Nanobody design against an SDR family oxidoreductase

A tyrosine, the only one in the target sequence, stands out on a strand at the site examined here, among neighbouring helices and short loops. The target is an SDR family NAD(P)-dependent oxidoreductase from Alphaproteobacteria, possibly a single domain of it, and the binder is a nanobody (VHH).

Target sequence: MSLFDLTGKVALLTGASKGMGLAMATALADHGATVVISARKQEALDTAAAGINARGKGTAYAVSCNVGDKDQLQALVDKTHALAGPIDIVIGNAGGQSLLRENLKNRR

Starting nanobody: QVQLVESGGGLVQAGGSLRLSCGASGTTFIIVSAGWYRQASGKQRELVASINGLDRTNYADSVKGRFTISRDNAKNTVYLQMNSLKPEDTAVYYCKALFQRGSRYEYYWGQGTQVTVSS

Modelled complex:
Amino acid sequence: MSLFDLTGKVALLTGASKGMGLAMATALADHGATVVISARKQEALDTAAAGINARGKGTAYAVSCNVGDKDQLQALVDKTHALAGPIDIVIGNAGGQSLLRENLKNRR
Amino acid sequence: QVQLVESGGGLVQAGGSLRLSCGASGTTFIIVSAGWYRQASGKQRELVASINGLDRTNYADSVKGRFTISRDNAKNTVYLQMNSLKPEDTAVYYCKALFQRGSRYEYYWGQGTQVTVSS
Repeated sequence: MSLFDLTGKVALLTGASKGMGLAMATALADHGATVVISARKQEALDTAAAGINARGKGTAYAVSCNVGDKDQLQALVDKTHALAGPIDIVIGNAGGQSLLRENLKNRR
Repeated sequence: QVQLVESGGGLVQAGGSLRLSCGASGTTFIIVSAGWYRQASGKQRELVASINGLDRTNYADSVKGRFTISRDNAKNTVYLQMNSLKPEDTAVYYCKALFQRGSRYEYYWGQGTQVTVSS
């Protein structure tokens, strides 16, 4: 069994509409993960998620968020759970990573 | 405006069953995930059951084995089947759903339906 089989895993990635974040999200989805990708601009996210979904190996959802805003970050975590369930993998590609970790610990 | 409507509540004897429904009339927007919450008098609203976008379910410990959440995508409706009801299940039950509106995801709450379980 490959160490990289992520079927059934849920990943939340911020700063993921382009660049390294998008590349990481794509790689996770290619190994079977469900990825929720986030950045500030919905249009770029929608394009990125469509590209991941077109590859047919995993599932991507696009949820915009300003990770420096605690309420938006909480909403992102809540929507991720509602869309895909408990988060297994968190990747922060911008500021606010400590806020994201805090919000995950305060889930309930 | 879009609004969730709960139905199926009422008065039932302990040990009985009820099936709650939650739907949004007058819209083609798709429910992508949902949860049932309840609030007993004087208590905080608590999550009872949820179904996510991948059809995975989760239940509060107090209802596991007795309650079942499900959905019918063709009817855009979410259900809570409540079996083996107990007086402590008495509460107002609320549906909360995440709708997909084009490329956006928005939450809506219902107004609640009363469930009363008598001994």

Structures and outcomes are all computed, so every statement about binding is a prediction from a modelled interface, never a measurement. Nanobody numbering runs sequentially along the chain and follows no antibody scheme. Each variant is made from, and compared with, the best design so far, called the reference. The first reference is the starting nanobody, which the model cannot place reliably on the target.

Variant 1. After S33L in CDR1 and S103Y in CDR3, the binder is predicted to hold the target more loosely than the reference does. Both edits replace a small serine with a bulky side chain. Neither design settles into a dependable pose, so there are no contacts to explain the difference.

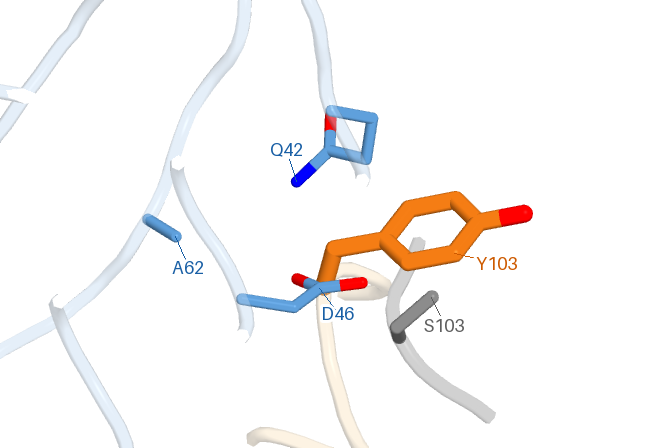
The binder's S103Y edit near target Q42, D46 and A62, with the old side chain in gray, the new one in orange and target residues in blue. These views use one predicted model apiece and draw its polar contacts as dashes; the text goes by what most predictions agree on, which may be fewer bonds.

Variant 2. The variant with N52F in CDR2 and Y105Q in CDR3 is predicted to bind more weakly than the reference. One loop gains an aromatic ring and the other loses one. The placement remains uncertain, and the two effects cannot be separated.

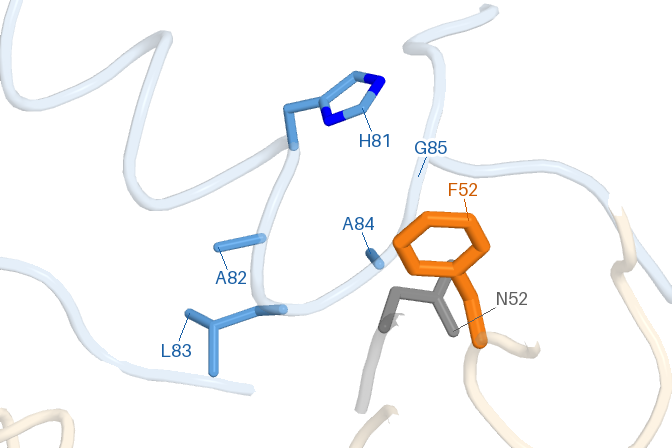
The binder's N52F edit beside target residues H81 to G85.

Variant 3. S33A in CDR1 with F99V in CDR3: likely a better binder than the reference. A credible pose now emerges, with the binder's A33 resting against target A82 and its V99 making no consistent contact. Alanine offers a small nonpolar surface that suits another alanine, while losing the phenylalanine may let CDR3 sit differently. Either could account for the gain, and both edits are carried forward.

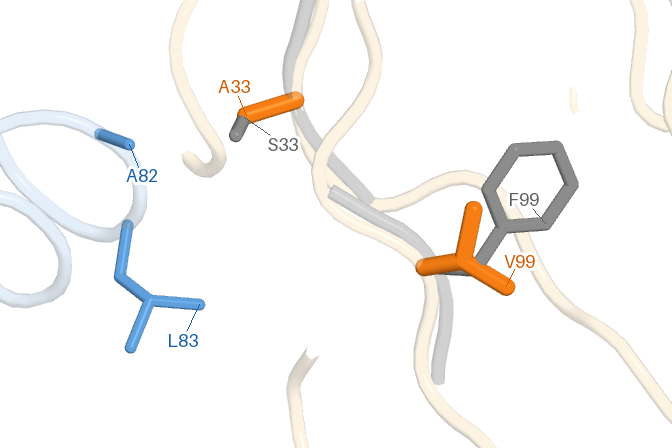
The binder's S33A and F99V edits, with target A82 and L83.

Variant 4. Introduced into the binder, D55G in CDR2 and E106Y in CDR3 improve the predicted affinity. Neither position touches the target steadily before or after, so contacts do not explain the result. The removal of negative charge or a change in loop shape might contribute. Both edits join the reference.

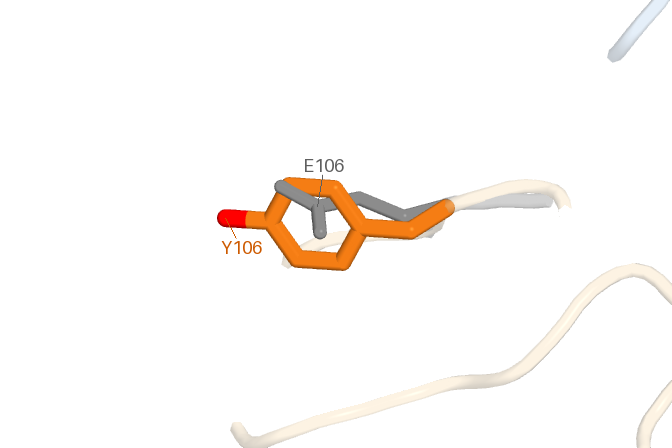
The binder's E106Y edit, with no target residue near enough to be drawn.

Variant 5. After S103T and Y107R in CDR3, the binder is expected to grip the target far more loosely than the reference does. In the reference, binder S103 hydrogen-bonds to target D46, and binder Y107 to the backbone of target D78. The variant has no reliable pose. Threonine keeps a hydroxyl but adds a branch, and arginine replaces a ring with a flexible, charged chain near target K79. Either may be responsible.

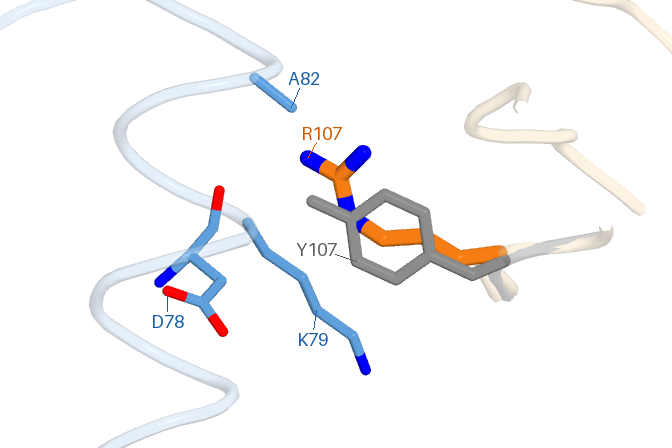
The binder's Y107R edit, laid onto the earlier design's pose, near target D78, K79 and A82.

Variant 6. The Y105F variant, edited in CDR3, is expected to show weaker binding than the reference. Binder Y105 lies against target V63 and L83, and its backbone hydrogen-bonds to target K79. Phenylalanine retains the K79 bond and the L83 contact but loses V63, and new packing between binder Y107 and target A82 does not compensate. The hydroxyl may help the ring reach or seat itself against the strand.

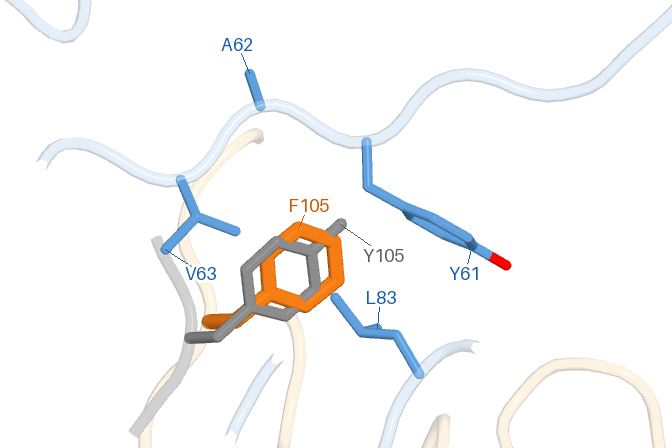
The binder's Y105F edit, with target Y61, A62, V63 and L83.

Variant 7. L54D in CDR2 with R104K in CDR3: likely a poorer binder than the reference. Binder L54 nestles against target T34 and A84 and shares a main-chain hydrogen bond with target L83. Binder R104 leans on target Q42 and hydrogen-bonds to target S64. With the edits, the pose becomes uncertain. Aspartate plausibly fits badly on a largely nonpolar patch, and lysine keeps the charge but lacks arginine's broad hydrogen-bonding head, so both are suspect.

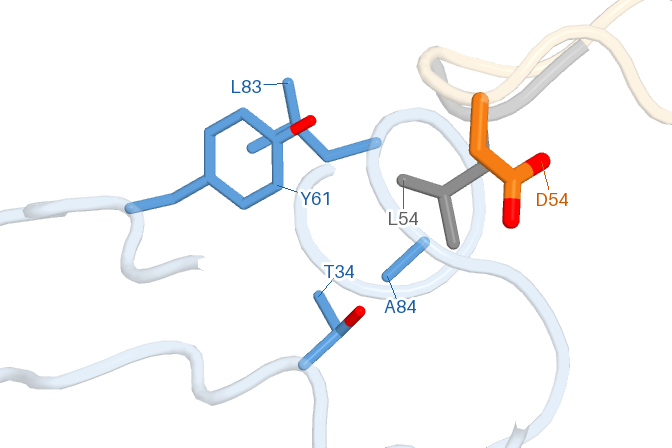
The binder's L54D edit, with target T34, Y61, L83 and A84.

Variant 8. Introduced into CDR2, N52D lowers the predicted affinity. Either side chain only grazes target H81 to G85. The variant even gains contacts: binder R56 hydrogen-bonds to the backbone of target A84, and binder L98 and Y107 meet target A82. These gains do not explain a decline. One possibility is electrostatic, since the end of a helix exposes carbonyl oxygens that suit an amide better than a carboxylate.

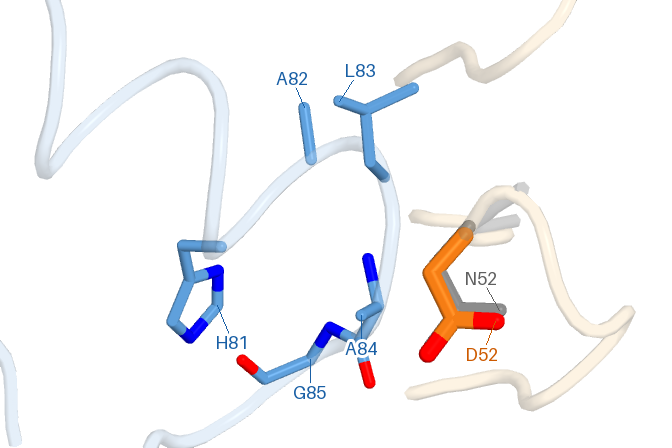
The binder's N52D edit beside target H81, A82, L83, A84 and G85.

Variant 9. After G53L in CDR2, the modelled binder holds the target more loosely than the reference does. Binder G53 forms main-chain hydrogen bonds with target A82 and L83. Leucine adds packing against target Y61 and L83 but keeps only the A82 bond. Binder L54 also loses its bond to L83 and its contact with A84, and binder Y105 leaves V63. Binder N52, R56 and Y107 pick up target A82, P86 and K79, respectively. The added bulk appears to shift the loop, trading close backbone pairing for less useful packing.

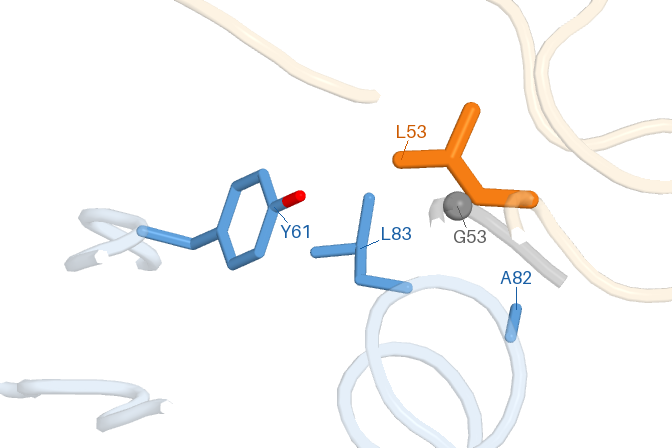
The binder's G53L edit, with target Y61, A82 and L83.

Variant 10. The variant with R104Q and Y105I in CDR3 is predicted to bind much more weakly than the reference. The arginine that engages target Q42 and S64 becomes shorter and neutral, and the ring spanning target V63 and L83 becomes a branched aliphatic group. No dependable pose remains, and the loss cannot be assigned to one edit.

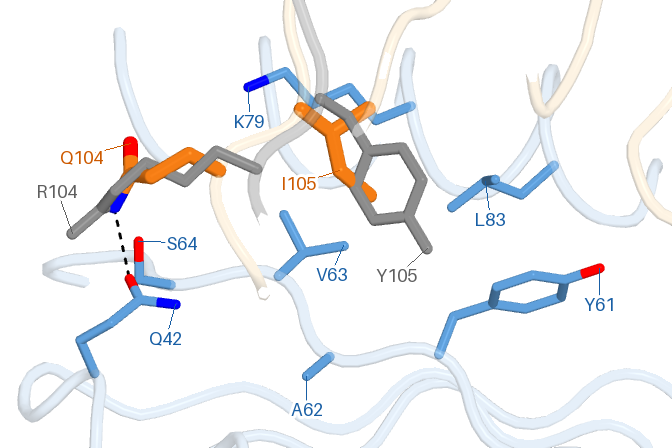
The binder's Y105I and R104Q edits, with target residues including Q42, V63, S64, K79 and L83.

Variant 11. Y105V alone in CDR3: likely a far poorer binder than the reference. This edit is enough to leave the model without a reliable pose. Valine is probably too short to bridge target V63 and L83, and its branching may disturb the backbone that bonds to target K79. The milder predicted loss with phenylalanine suggests that the ring matters more than its hydroxyl.

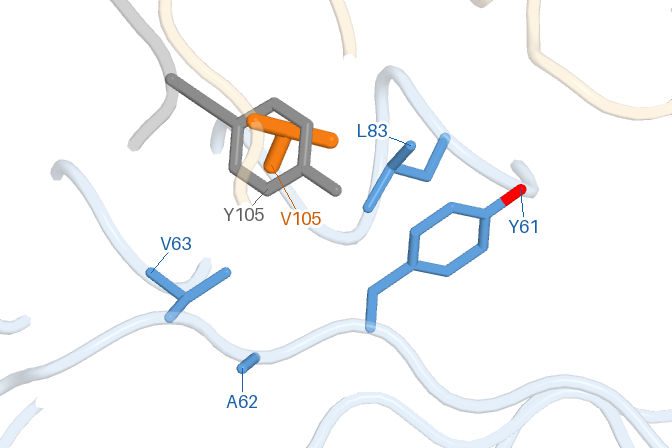
The binder's Y105V edit, with target Y61, A62, V63 and L83.

Variant 12. Introduced into CDR3, Y107F greatly improves the predicted affinity. The hydrogen bond to the backbone of target D78 disappears, and the ring instead lies along target D78, K79 and A82. Binder L98 also gains contact with A82. Without a hydroxyl to satisfy, the ring seems free to settle on the helix face, where even charged residues offer nonpolar carbon atoms. The edit is carried forward.

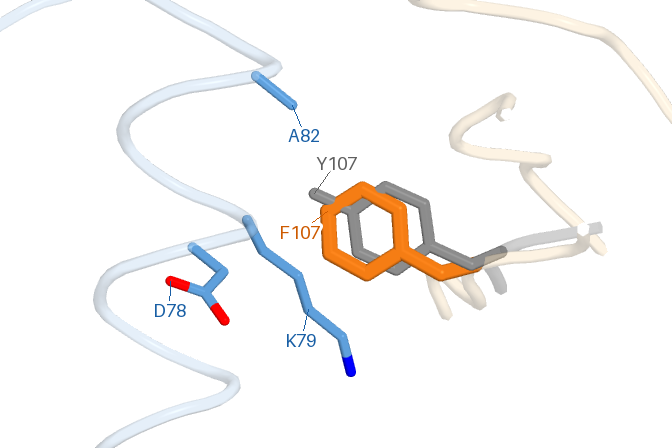
The binder's Y107F edit, with target D78, K79 and A82.

Variant 13. After L98F and F107Y in CDR3, the binder is predicted to hold on far more loosely than the reference does. Binder L98 covers target A82 and L83 in the reference, with F107 alongside on the helix, but the variant cannot be placed with confidence. Reverting position 107 alone would restore the previous reference, which has a pose. That points to L98F for the loss of placement, perhaps because its ring crowds the helix.

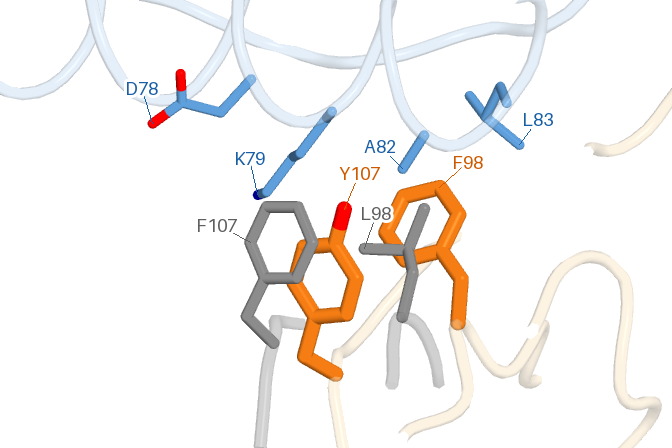
The binder's L98F and F107Y edits, with target D78, K79, A82 and L83.

Variant 14. The variant with G53D in CDR2 and L98E in CDR3 is expected to show much weaker binding than the reference. Both positions meet target A82 and L83, the glycine through its backbone and the leucine through its side chain. The variant has no trustworthy pose. Burying carboxylates against nonpolar side chains and backbone carbonyls is probably costly, though the share of each edit is unknown.

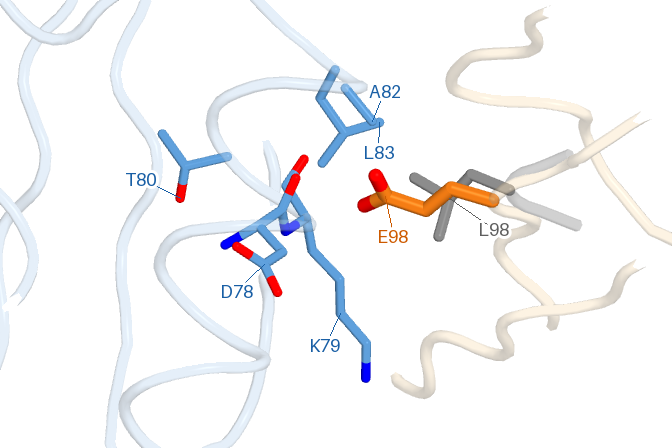
The binder's L98E edit, laid onto the earlier design's pose, near target D78, K79, T80, A82 and L83.

Variant 15. Y105R with F107H in CDR3: likely a much poorer binder than the reference. The rings that cover target V63 and L83 on one side, and D78, K79 and A82 on the other, give way to more polar groups, and the pose is again unresolved. Lost hydrophobic packing is a reasonable explanation for the pair.

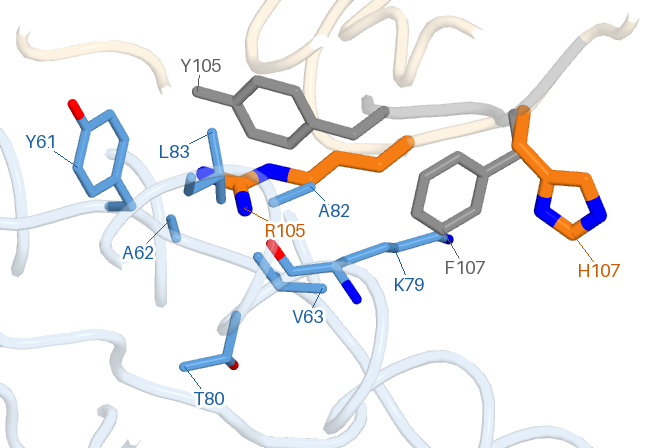
The binder's Y105R and F107H edits, laid onto the earlier design's pose, with target residues including V63, K79, A82 and L83.

Variant 16. Introduced into CDR3, R104N and Y105W sharply reduce the predicted affinity. Tryptophan keeps the tyrosine's contacts, adds packing against target Y61 and K79, and hydrogen-bonds to the backbone of target A62. Asparagine, however, only brushes target Q42 and loses the bond to target S64. Losing the arginine may outweigh the larger ring, or the ring may fit with strain; neither edit is tested alone.

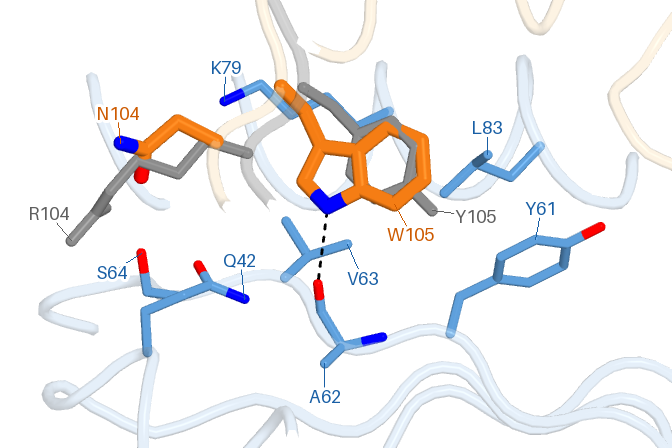
The binder's Y105W and R104N edits, with target residues including Q42, Y61, A62, V63, S64, K79 and L83.

The best design overall is variant 12, which carries S33A, D55G, F99V, E106Y and Y107F. It has a confidently modelled interface and is predicted to bind far better than the starting nanobody.

Final nanobody: QVQLVESGGGLVQAGGSLRLSCGASGTTFIIVAAGWYRQASGKQRELVASINGLGRTNYADSVKGRFTISRDNAKNTVYLQMNSLKPEDTAVYYCKALVQRGSRYYFYWGQGTQVTVSS

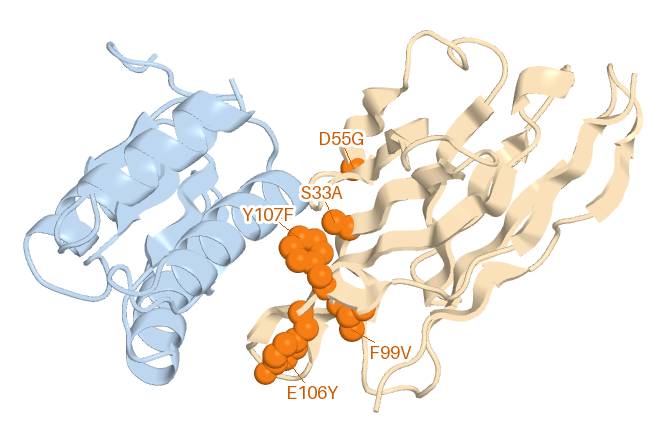
The whole final complex, with the target in pale blue, the binder in pale orange and side chains that differ from the start as orange spheres.

The predictions favor a binder that wraps the target helix from D78 to A84, centred on A82 and L83. Nonpolar side chains of matched size cover it: alanine at binder position 33, leucine at 98 and phenylalanine at 107, where a plain ring is clearly preferred to tyrosine. At binder position 105, tyrosine does best, bridging target V63 and L83 while its backbone bonds to K79.

In CDR2, the models favor glycine at 53 for close backbone pairing and neutral asparagine at 52, which in the final design hydrogen-bonds to the backbone of target A84. Binder L54 covers target T34, Y61 and A84. At the polar edge, binder S103 bonds to target D46 and binder R104 engages target Q42 and S64. Positions 54, 103 and 104 are only edited in pairs, so the case for keeping them is less direct.

The predictions argue against acidic residues facing the end of the helix, added bulk at binder positions 53 and 98, and short or strongly polar replacements for the rings at 105 and 107. Extra contacts are a poor guide here, since several variants gain them and are still predicted to bind more weakly.